A phenylalanine on a helix of the target, a DUF6894 domain-containing protein from Sphingomonas, marked the site studied here. Hydrophobic residues of that helix and a nearby strand lay around it, with an acidic loop alongside. The binder was a 119-residue nanobody.

Target sequence: MIQIVDRQEQLLYEPAMPIFHIHIINQHSDCPDPEGHDLIDLEVARRVAIAGVREFLAHEIVKKGMLDLRGRVNIEDDEGVILASFPFDDAINVVGRAAV

Starting nanobody: QVQLQESGGGLVQAGGSLRLSCAASGSTDGIRQMGWYRQAPGKLRELVAAITSGGSTNYADSVKGRFTISRDNAKNTVYLQMNSLKAEDTAVYYCNARMEFRILRFNYWGQGTQVTVSS

Modelled complex:
């Protein structure tokens, strides 16, 4: 599955694609991403990372009935500079229920 | 979220054998890989062996031919059979389970189990 890479090859024909490292810090462990991902720019990296958090959270809801927002994502360049950082709850909108 | 329960560590003489077990529970359907890492004092945690959901295995060069990773899909359990143990195998052994969601790589770790090989 390399559909995103194929589109970016057409768009970024000359320059090499930037590498973004998507590090996850959650309640149980840090999940470093030393290999990184070739992505067109930071906006794409952030958007795909948000989609990933949503899929993870949905998976946990389906399997355990639990929404655990204790975690965050750091997007870094190859030099370890944090380019973006967001908590898991930024990936979703939680709407409360009226008291019953 | 995945909880990992490790067992099987202990003290053993050089040349001996141990079998480590790691049972996964919780949201296990998304697990793409399970494996074992080890960490000796003052050293970085290193991969020992991994097995994918498809059954492919990967071993550190230092353990090839001596260690075997296997899994029981029905129990969501992986095993590490450690034969011909050496003093340099002394470390805390950690079970790992990995999921991927888009570009996110989630790693879950057990608490670790001590393996001590006496000469």
């Amino acid at each position: 599955m390399i559909q995103i890479v194929d589109r970016q090859e057409q768009l970024l024909y000359e320059p090499a694609m930037p590498i973004f490292h998507i590090h996850i810090i959650n309640q149980h462990s840090d999940c470093p991403d030393p290999e990184g991902h070739d992505l067109i720019d930071l906006e794409v990296a952030r958007r795909v990372a948000i989609a990933g958090v949503r899929e993870f959270l949905a998976h946990e809801i389906v399997k355990k009935g639990m929404l655990d927002l204790r975690g965050r994502v750091n997007i870094e360049d190859d030099e370890g500079v944090i380019l973006a950082s967001f908590p898991f709850d930024d990936a979703i909108n939680v709407v409360g229920r009226a008291a019953v | 979220q995945v909880q990992l329960q490790e067992s099987g560590g202990g003290l053993v003489q050089a040349g001996g054998s141990l079998r480590l077990s790691c049972a996964a529970s919780g949201s296990t359907d998304g697990i793409r890989q399970m494996g074992w890492y080890r960490q000796a004092p003052g050293k970085l945690r290193e991969l020992v062996a991994a097995i994918t959901s498809g059954g492919s295995t990967n071993y550190a060069d230092s353990v090839k031919g001596r260690f075997t990773i296997s899994r029981d899909n029905a129990k969501n359990t992986v095993y590490l059979q450690m034969n011909s143990l050496k003093a340099e195998d002394t470390a805390v052994y950690y079970c790992n389970a990995r999921m991927e969601f888009r570009i996110l790589r989630f790693n879950y770790w057990g608490q670790g189990t001590q393996v001590t090989v006496s000469s």

All structures were computed, and the effect of each replacement was inferred from the predicted interface rather than measured. Numbering runs sequentially along each chain, not by an antibody scheme. Replacements were always in the binder, and each design was compared with its parent, the best sequence up to that point.

In the starting model, CDR3 supplied most of the contacts. Binder F101 lay against the target helix, while I103, L104 and F106 covered adjoining hydrophobic surface. Binder R102 formed a salt bridge with target E55, and binder R105 paired with target D33 and E35. In CDR1, binder D29 paired with target K63.

## Design 1

With N58E, I103L and N107Y engineered into the binder, the target was predicted to find it a looser partner. In the parent, I103 touched target I22, H37, V48 and A49, N107 made a backbone hydrogen bond to target S29, and N58 in CDR2 had no stable contact. The variant could not be docked reliably, so no single replacement could be blamed.

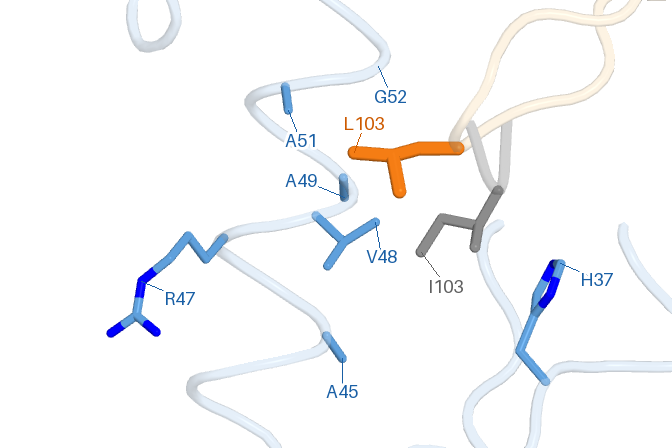
I103L overlaid on the parent's pose near target H37, V48 and A49, with the old side chain gray, the new one orange and target residues blue. Dashes in these pictures mark polar contacts in a single prediction; a bond that most other predictions lack is treated as absent in the text.

## Design 2

The Q33R variant's predicted affinity decreased. Binder Q33, in CDR1, had made no consistent contact with the target, and the arginine variant's placement was uncertain. The contacts offered no explanation, and the starting sequence remained the parent.

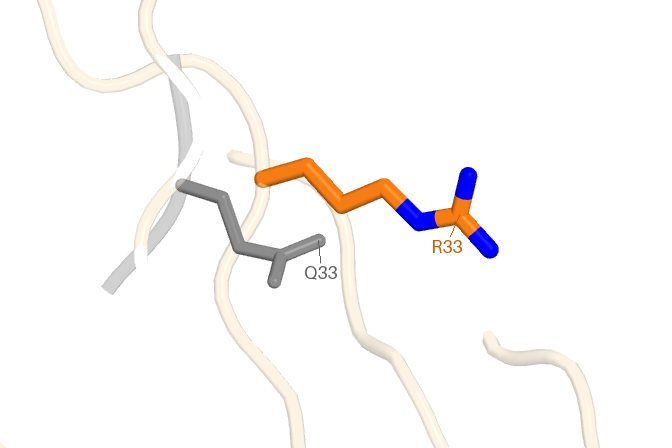
Q33R, with no target residue close enough to be drawn.

## Design 3

The computed effect of Y108I on binding was strongly detrimental. Binder Y108, at the end of CDR3, had only grazed target F56, yet its loss left no dependable model of the complex. So light a contact did not account for the drop. The aromatic ring may have supported the loop's conformation in a way that a β-branched isoleucine could not.

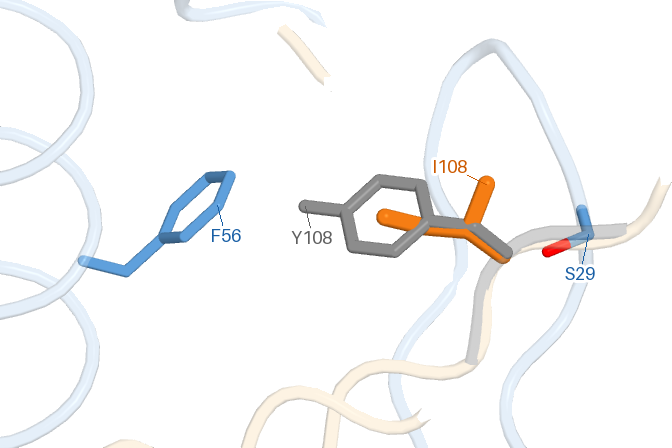
Y108I overlaid on the parent's pose, with target S29 and F56.

## Design 4

Relative to the parent, R102G, I103L and F106M made the predicted interaction stronger, and this design became the parent. Glycine gave up the salt bridge to target E55 but bonded to that residue through its backbone. L103 retained only the contact with target V48, and M106 kept target I24 and F56 while losing F88.

Elsewhere, binder Y37 gained a hydrogen bond to target E35, and binder R105 gained one to the backbone of target G36, although M99 and L104 lost some packing. Because the replaced residues themselves touched less of the target, the benefit may have come from a reseating of CDR3.

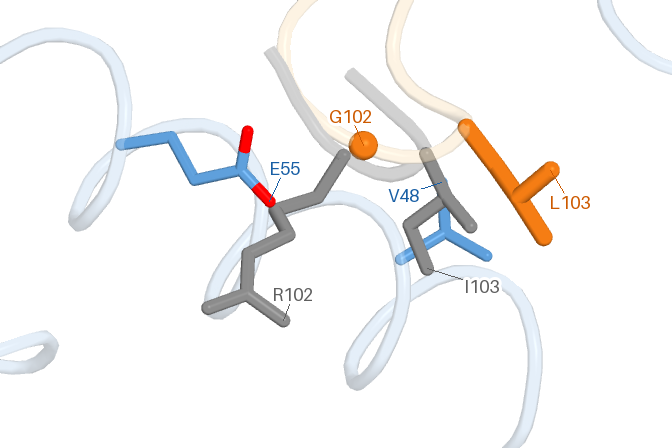
I103L and R102G near target V48 and E55, with the old binder overlaid on the new pose.

## Design 5

The complex bearing R105N was predicted to be looser than the parent's. Binder R105 had rested against target H37 and hydrogen-bonded with both H37 and G36, whereas asparagine scarcely reached H37. The long arginine side chain probably spanned a gap that the shorter amide could not, and its charge suited the acidic loop. Arginine was kept.

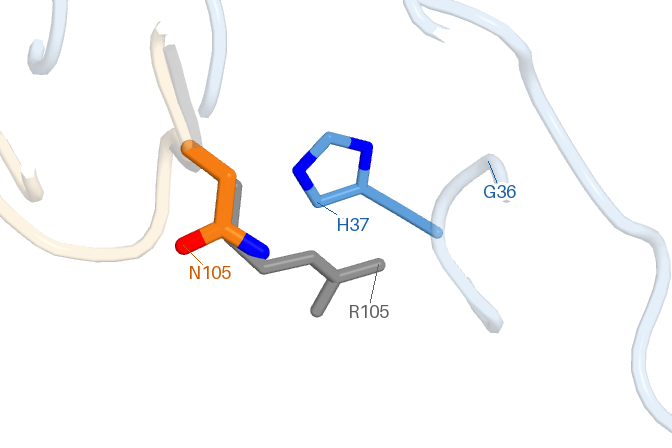
R105N beside target G36 and H37.

## Design 6

Predicted affinity after G102N stood about level with the parent's. Asparagine preserved the backbone hydrogen bond to target E55, added a further bond to it, and leaned against target A51 and E55. These additions brought no evident benefit, perhaps because they only repaid the cost of desolvating an amide. Glycine was retained, though it did not appear essential.

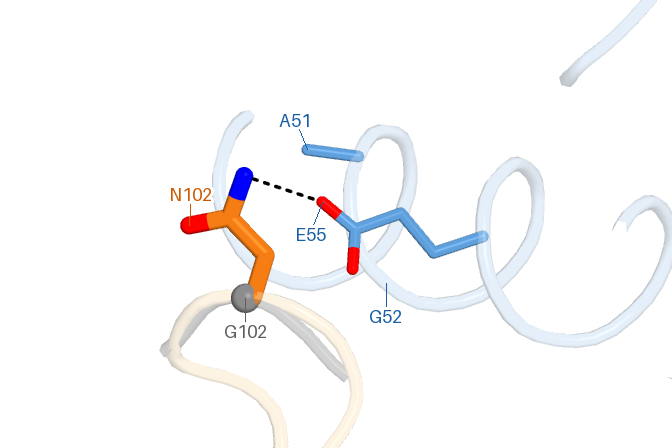
G102N with target A51, G52 and E55.

## Design 7

Introducing M99L, L103I and M106F gave the target a looser predicted partner. Neither residue at binder position 99 engaged the target consistently. The other replacements restored starting residues and some of their contacts, I103 with target H37 and F106 with target F88. However, binder Y37 lost its bond to target E35, and binder F101 lost touch with target G52. Recovering the old packing apparently did not compensate, and the parent was unchanged.

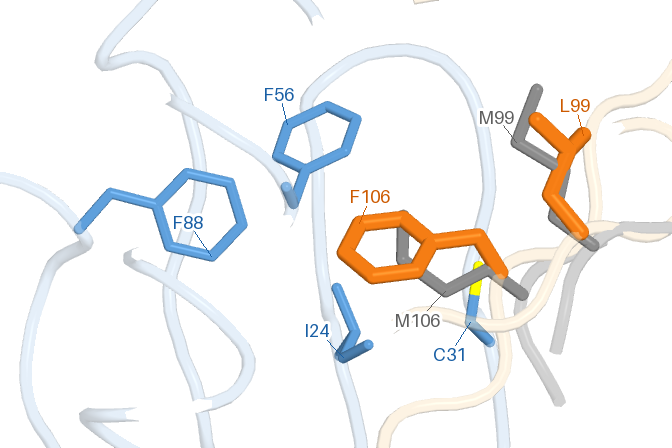
M106F and M99L with target I24, C31, F56 and F88, the old binder overlaid on the new pose.

## Design 8

The predicted affinity of the D29L, G30S and S56T variant probably decreased. In CDR1, leucine abolished the hydrogen bond from binder D29 to target H59, while serine at binder position 30 took up both bonding and packing with that histidine. Position 56 in CDR2 stayed out of steady contact. Removing a carboxylate near target H59 and K63 may have cost more than serine returned, and the replacements were not adopted.

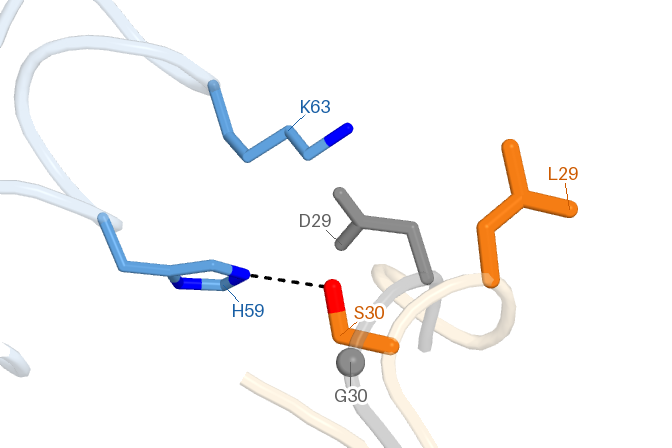
D29L and G30S near target H59 and K63.

## Design 9

The modelled effect of L103I alone on binding was detrimental. Both isomers sat against target V48, and binder R105 even gained a salt bridge to target E35, so the contacts did not explain the loss. Branching next to the backbone may have suited this loop conformation poorly. Leucine was kept, and the comparison suggested that it had contributed to the gain in design 4.

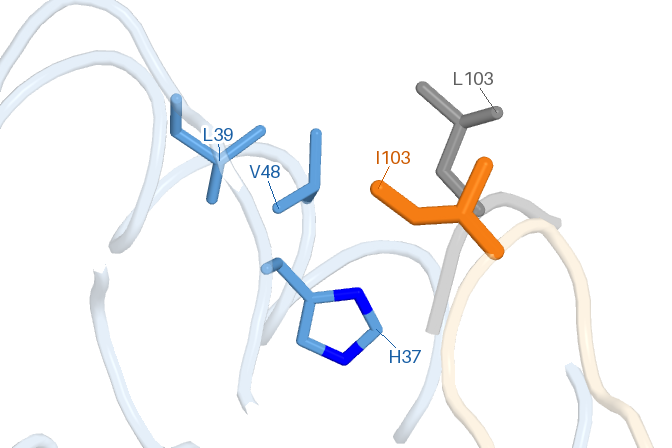
L103I with target H37, L39 and V48.

## Design 10

F101D made the predicted interaction much weaker than the parent's. The ring of binder F101 had covered target G52, E55, F56 and H59, where the glycine's lack of a side chain left room on the helix face. No trustworthy pose was obtained with aspartate. It probably both removed that hydrophobic cover and placed a negative charge near target E55.

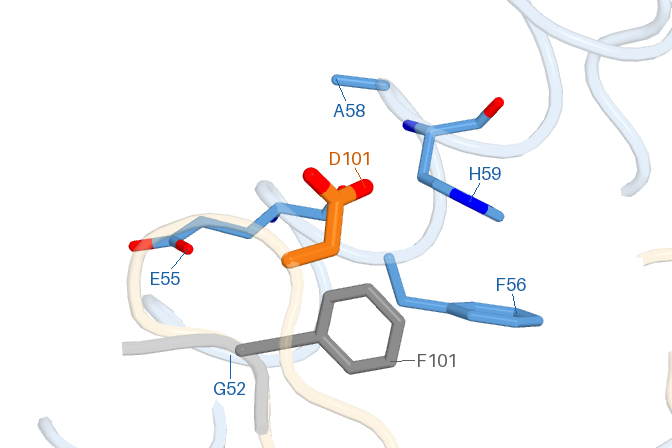
F101D overlaid on the parent's pose, with target G52, E55, F56 and H59.

## Design 11

The complex bearing G30A, N58E and N107Y was predicted to be far tighter, and this design became the parent. The new methyl group of binder A30 met target H59, while E58 made no stable contact. Binder N107 had only brushed the acidic loop, but tyrosine lay along target D33, P34 and E35. Binder Y37 also reached target P34 and binder M106 reached target C31, although binder R98 lost a salt bridge to target E35.

Aromatic rings pack well against proline, making Y107 a plausible contributor, but its share was not isolated. N58E and N107Y had also appeared in the less favorable design 1, so their value may have depended on the accompanying residues.

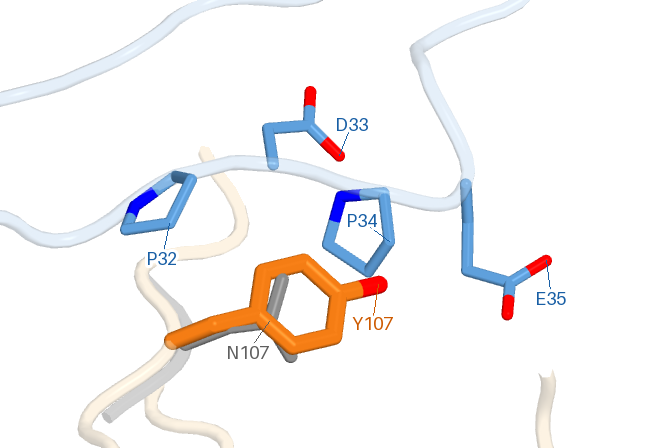
N107Y with target P32, D33, P34 and E35.

## Design 12

Predicted affinity after Q33R stood above the parent's, and the replacement was carried forward. Where glutamine had made no steady contact, binder R33 formed a salt bridge with target E35. Binder R98 regained its own bridge to that glutamate, and binder Y107 added a hydrogen bond to it. The same replacement had been unfavorable in design 2, which suggested that the intervening changes had positioned the acidic loop to receive the arginine.

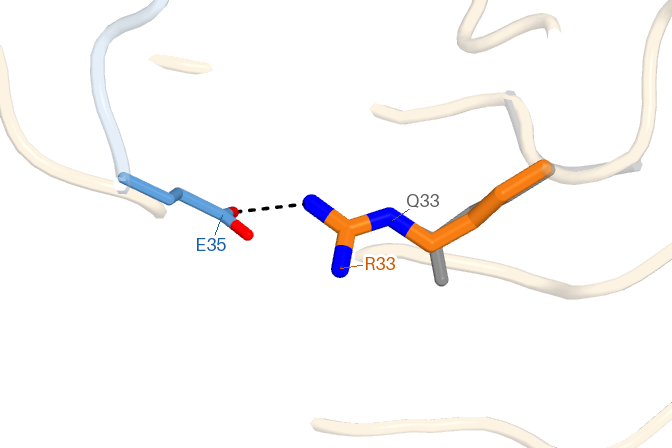
Q33R with target E35.

## Design 13

With D29W, F101V and Y107F, the binder was expected to be a much looser partner for the target. Binder W29 still engaged target H59 but lost the salt bridge to K63. V101 stayed on the helix without reaching target H59. F107 preserved the loop packing but lacked the hydroxyl that had bonded to target E35, and binder Y37 also lost its bond there. Any of these losses could have contributed, and the parent was retained.

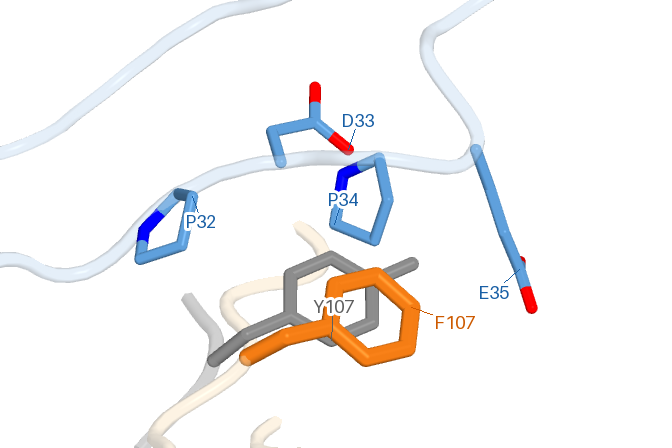
Y107F with target P32, D33, P34 and E35.

## Design 14

The computed affinity of the D29W, A30F and M106V variant decreased. Binder W29 lay against target K63, without the aspartate's salt bridge or its hydrogen bond to target H59. Binder F30 touched only H59, as alanine had. V106 kept target I24 and C31 but fell short of F56. Added bulk in CDR1 apparently did not offset the lost charge pairing and shorter CDR3 side chain.

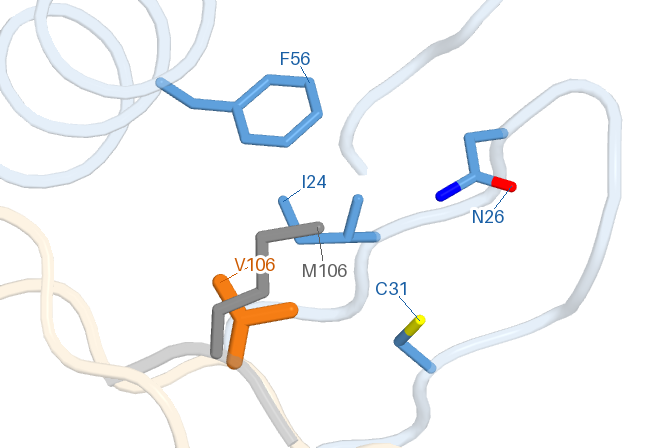
M106V with target I24, N26, C31 and F56.

## Design 15

The predicted effect of R105T, Y107D and Y108S on binding was severely detrimental. Binder T105 lost the hydrogen bonds to target G36 and H37, and S108 hardly met target C31, against which tyrosine had rested. D107 traded the ring's loop contacts for a carboxylate close to target D33, where repulsion was likely. The salt bridge from binder R33 to target E35 also disappeared, consistent with a general loosening along this loop.

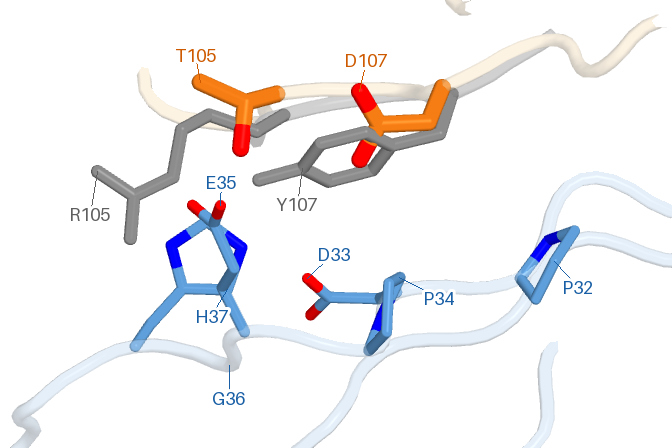
Y107D and R105T along the target loop from P32 to H37.

## Design 16

Relative to the parent, S27V, F101T and L104V made the modelled interaction far weaker. Binder S27 had been peripheral, whereas F101 covered the target helix and L104 lay against target I22 and G52. The variant had no reliable placement. Shortening both hydrophobic CDR3 side chains was the likeliest cause, although the replacements were not separated.

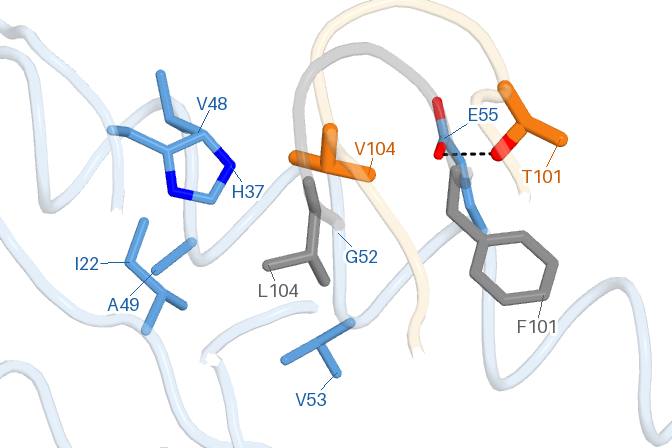
L104V and F101T with target I22, V48, G52, V53 and E55.

## Design 17

The complex bearing S27H, R105L and Y107L was predicted to be much looser than the parent's. Binder H27 gained contact with target K64, but the leucines only skimmed the acidic loop. L105 lost the hydrogen bonds to target G36 and H37, L107 lost the bond to target E35, and binder R33 no longer paired with E35. Hydrophobic bulk alone seemed a poor substitute on this polar surface.

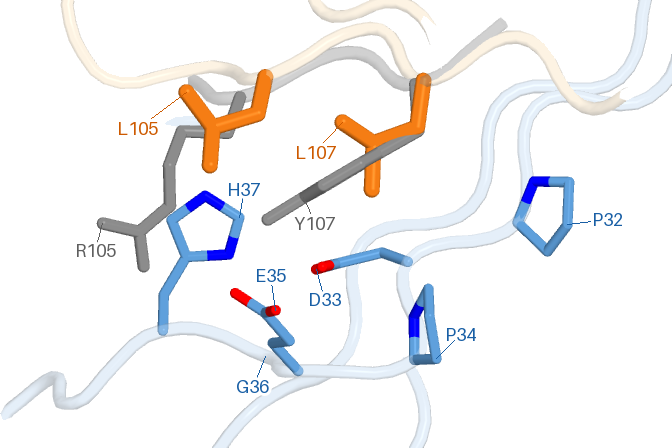
Y107L and R105L along the target loop from P32 to H37.

## Design 18

Predicted affinity after D29N, R98H and R105S stood far below the parent's. Binder N29 lost the interactions with target H59 and only grazed K63, while binder H98 could not maintain the salt bridge to target E35. S105 kept just the backbone hydrogen bond to target H37. Each replacement removed a charge complementary to the nearby target surface, which probably explained their combined effect.

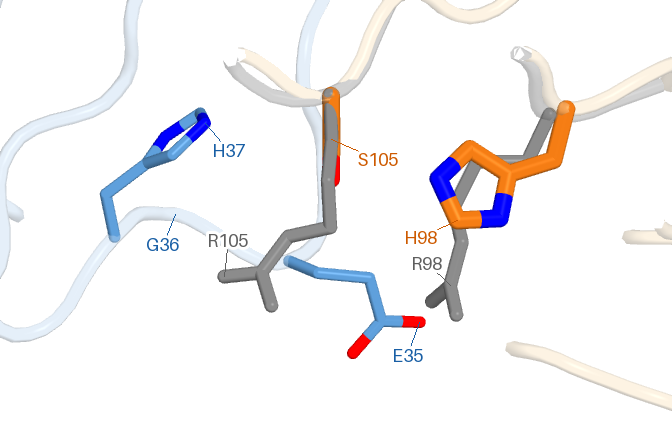
R105S and R98H with target E35, G36 and H37.

## Overall outcome

Design 12 was the best overall, with a confidently modelled interface and predicted binding far stronger than that of the starting nanobody. It carried G30A, Q33R, N58E, R102G, I103L, F106M and N107Y.

Final nanobody: QVQLQESGGGLVQAGGSLRLSCAASGSTDAIRRMGWYRQAPGKLRELVAAITSGGSTEYADSVKGRFTISRDNAKNTVYLQMNSLKAEDTAVYYCNARMEFGLLRMYYWGQGTQVTVSS

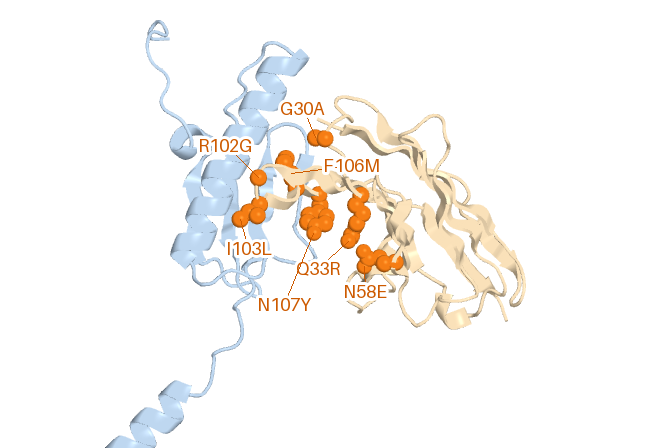
The whole final complex, with the target pale blue, the binder pale orange and side chains differing from the start shown as orange spheres.

The predictions favored hydrophobic CDR3 residues over the target's helix and strand: an aromatic ring at binder position 101 across target G52 to H59, and leucine rather than isoleucine at 103 against target V48. Binder L104 and M106 completed this patch, although neither was tested alone. Position 102 accepted glycine or asparagine.

At the acidic loop, the predictions favored arginines and tyrosines. Binder R33, R98, Y37 and Y107 converged on target E35, binder R105 held target G36 and H37, and binder Y108 rested on target C31. R33 helped only in the remodelled background. Near target H59 and K63, the favored designs had aspartate at binder position 29 and alanine at 30.

The models argued against shrinking F101 or R105, replacing Y108, removing complementary charges, and placing carboxylates beside target D33 or E55. Extra contacts alone did not reliably signal tighter predicted binding.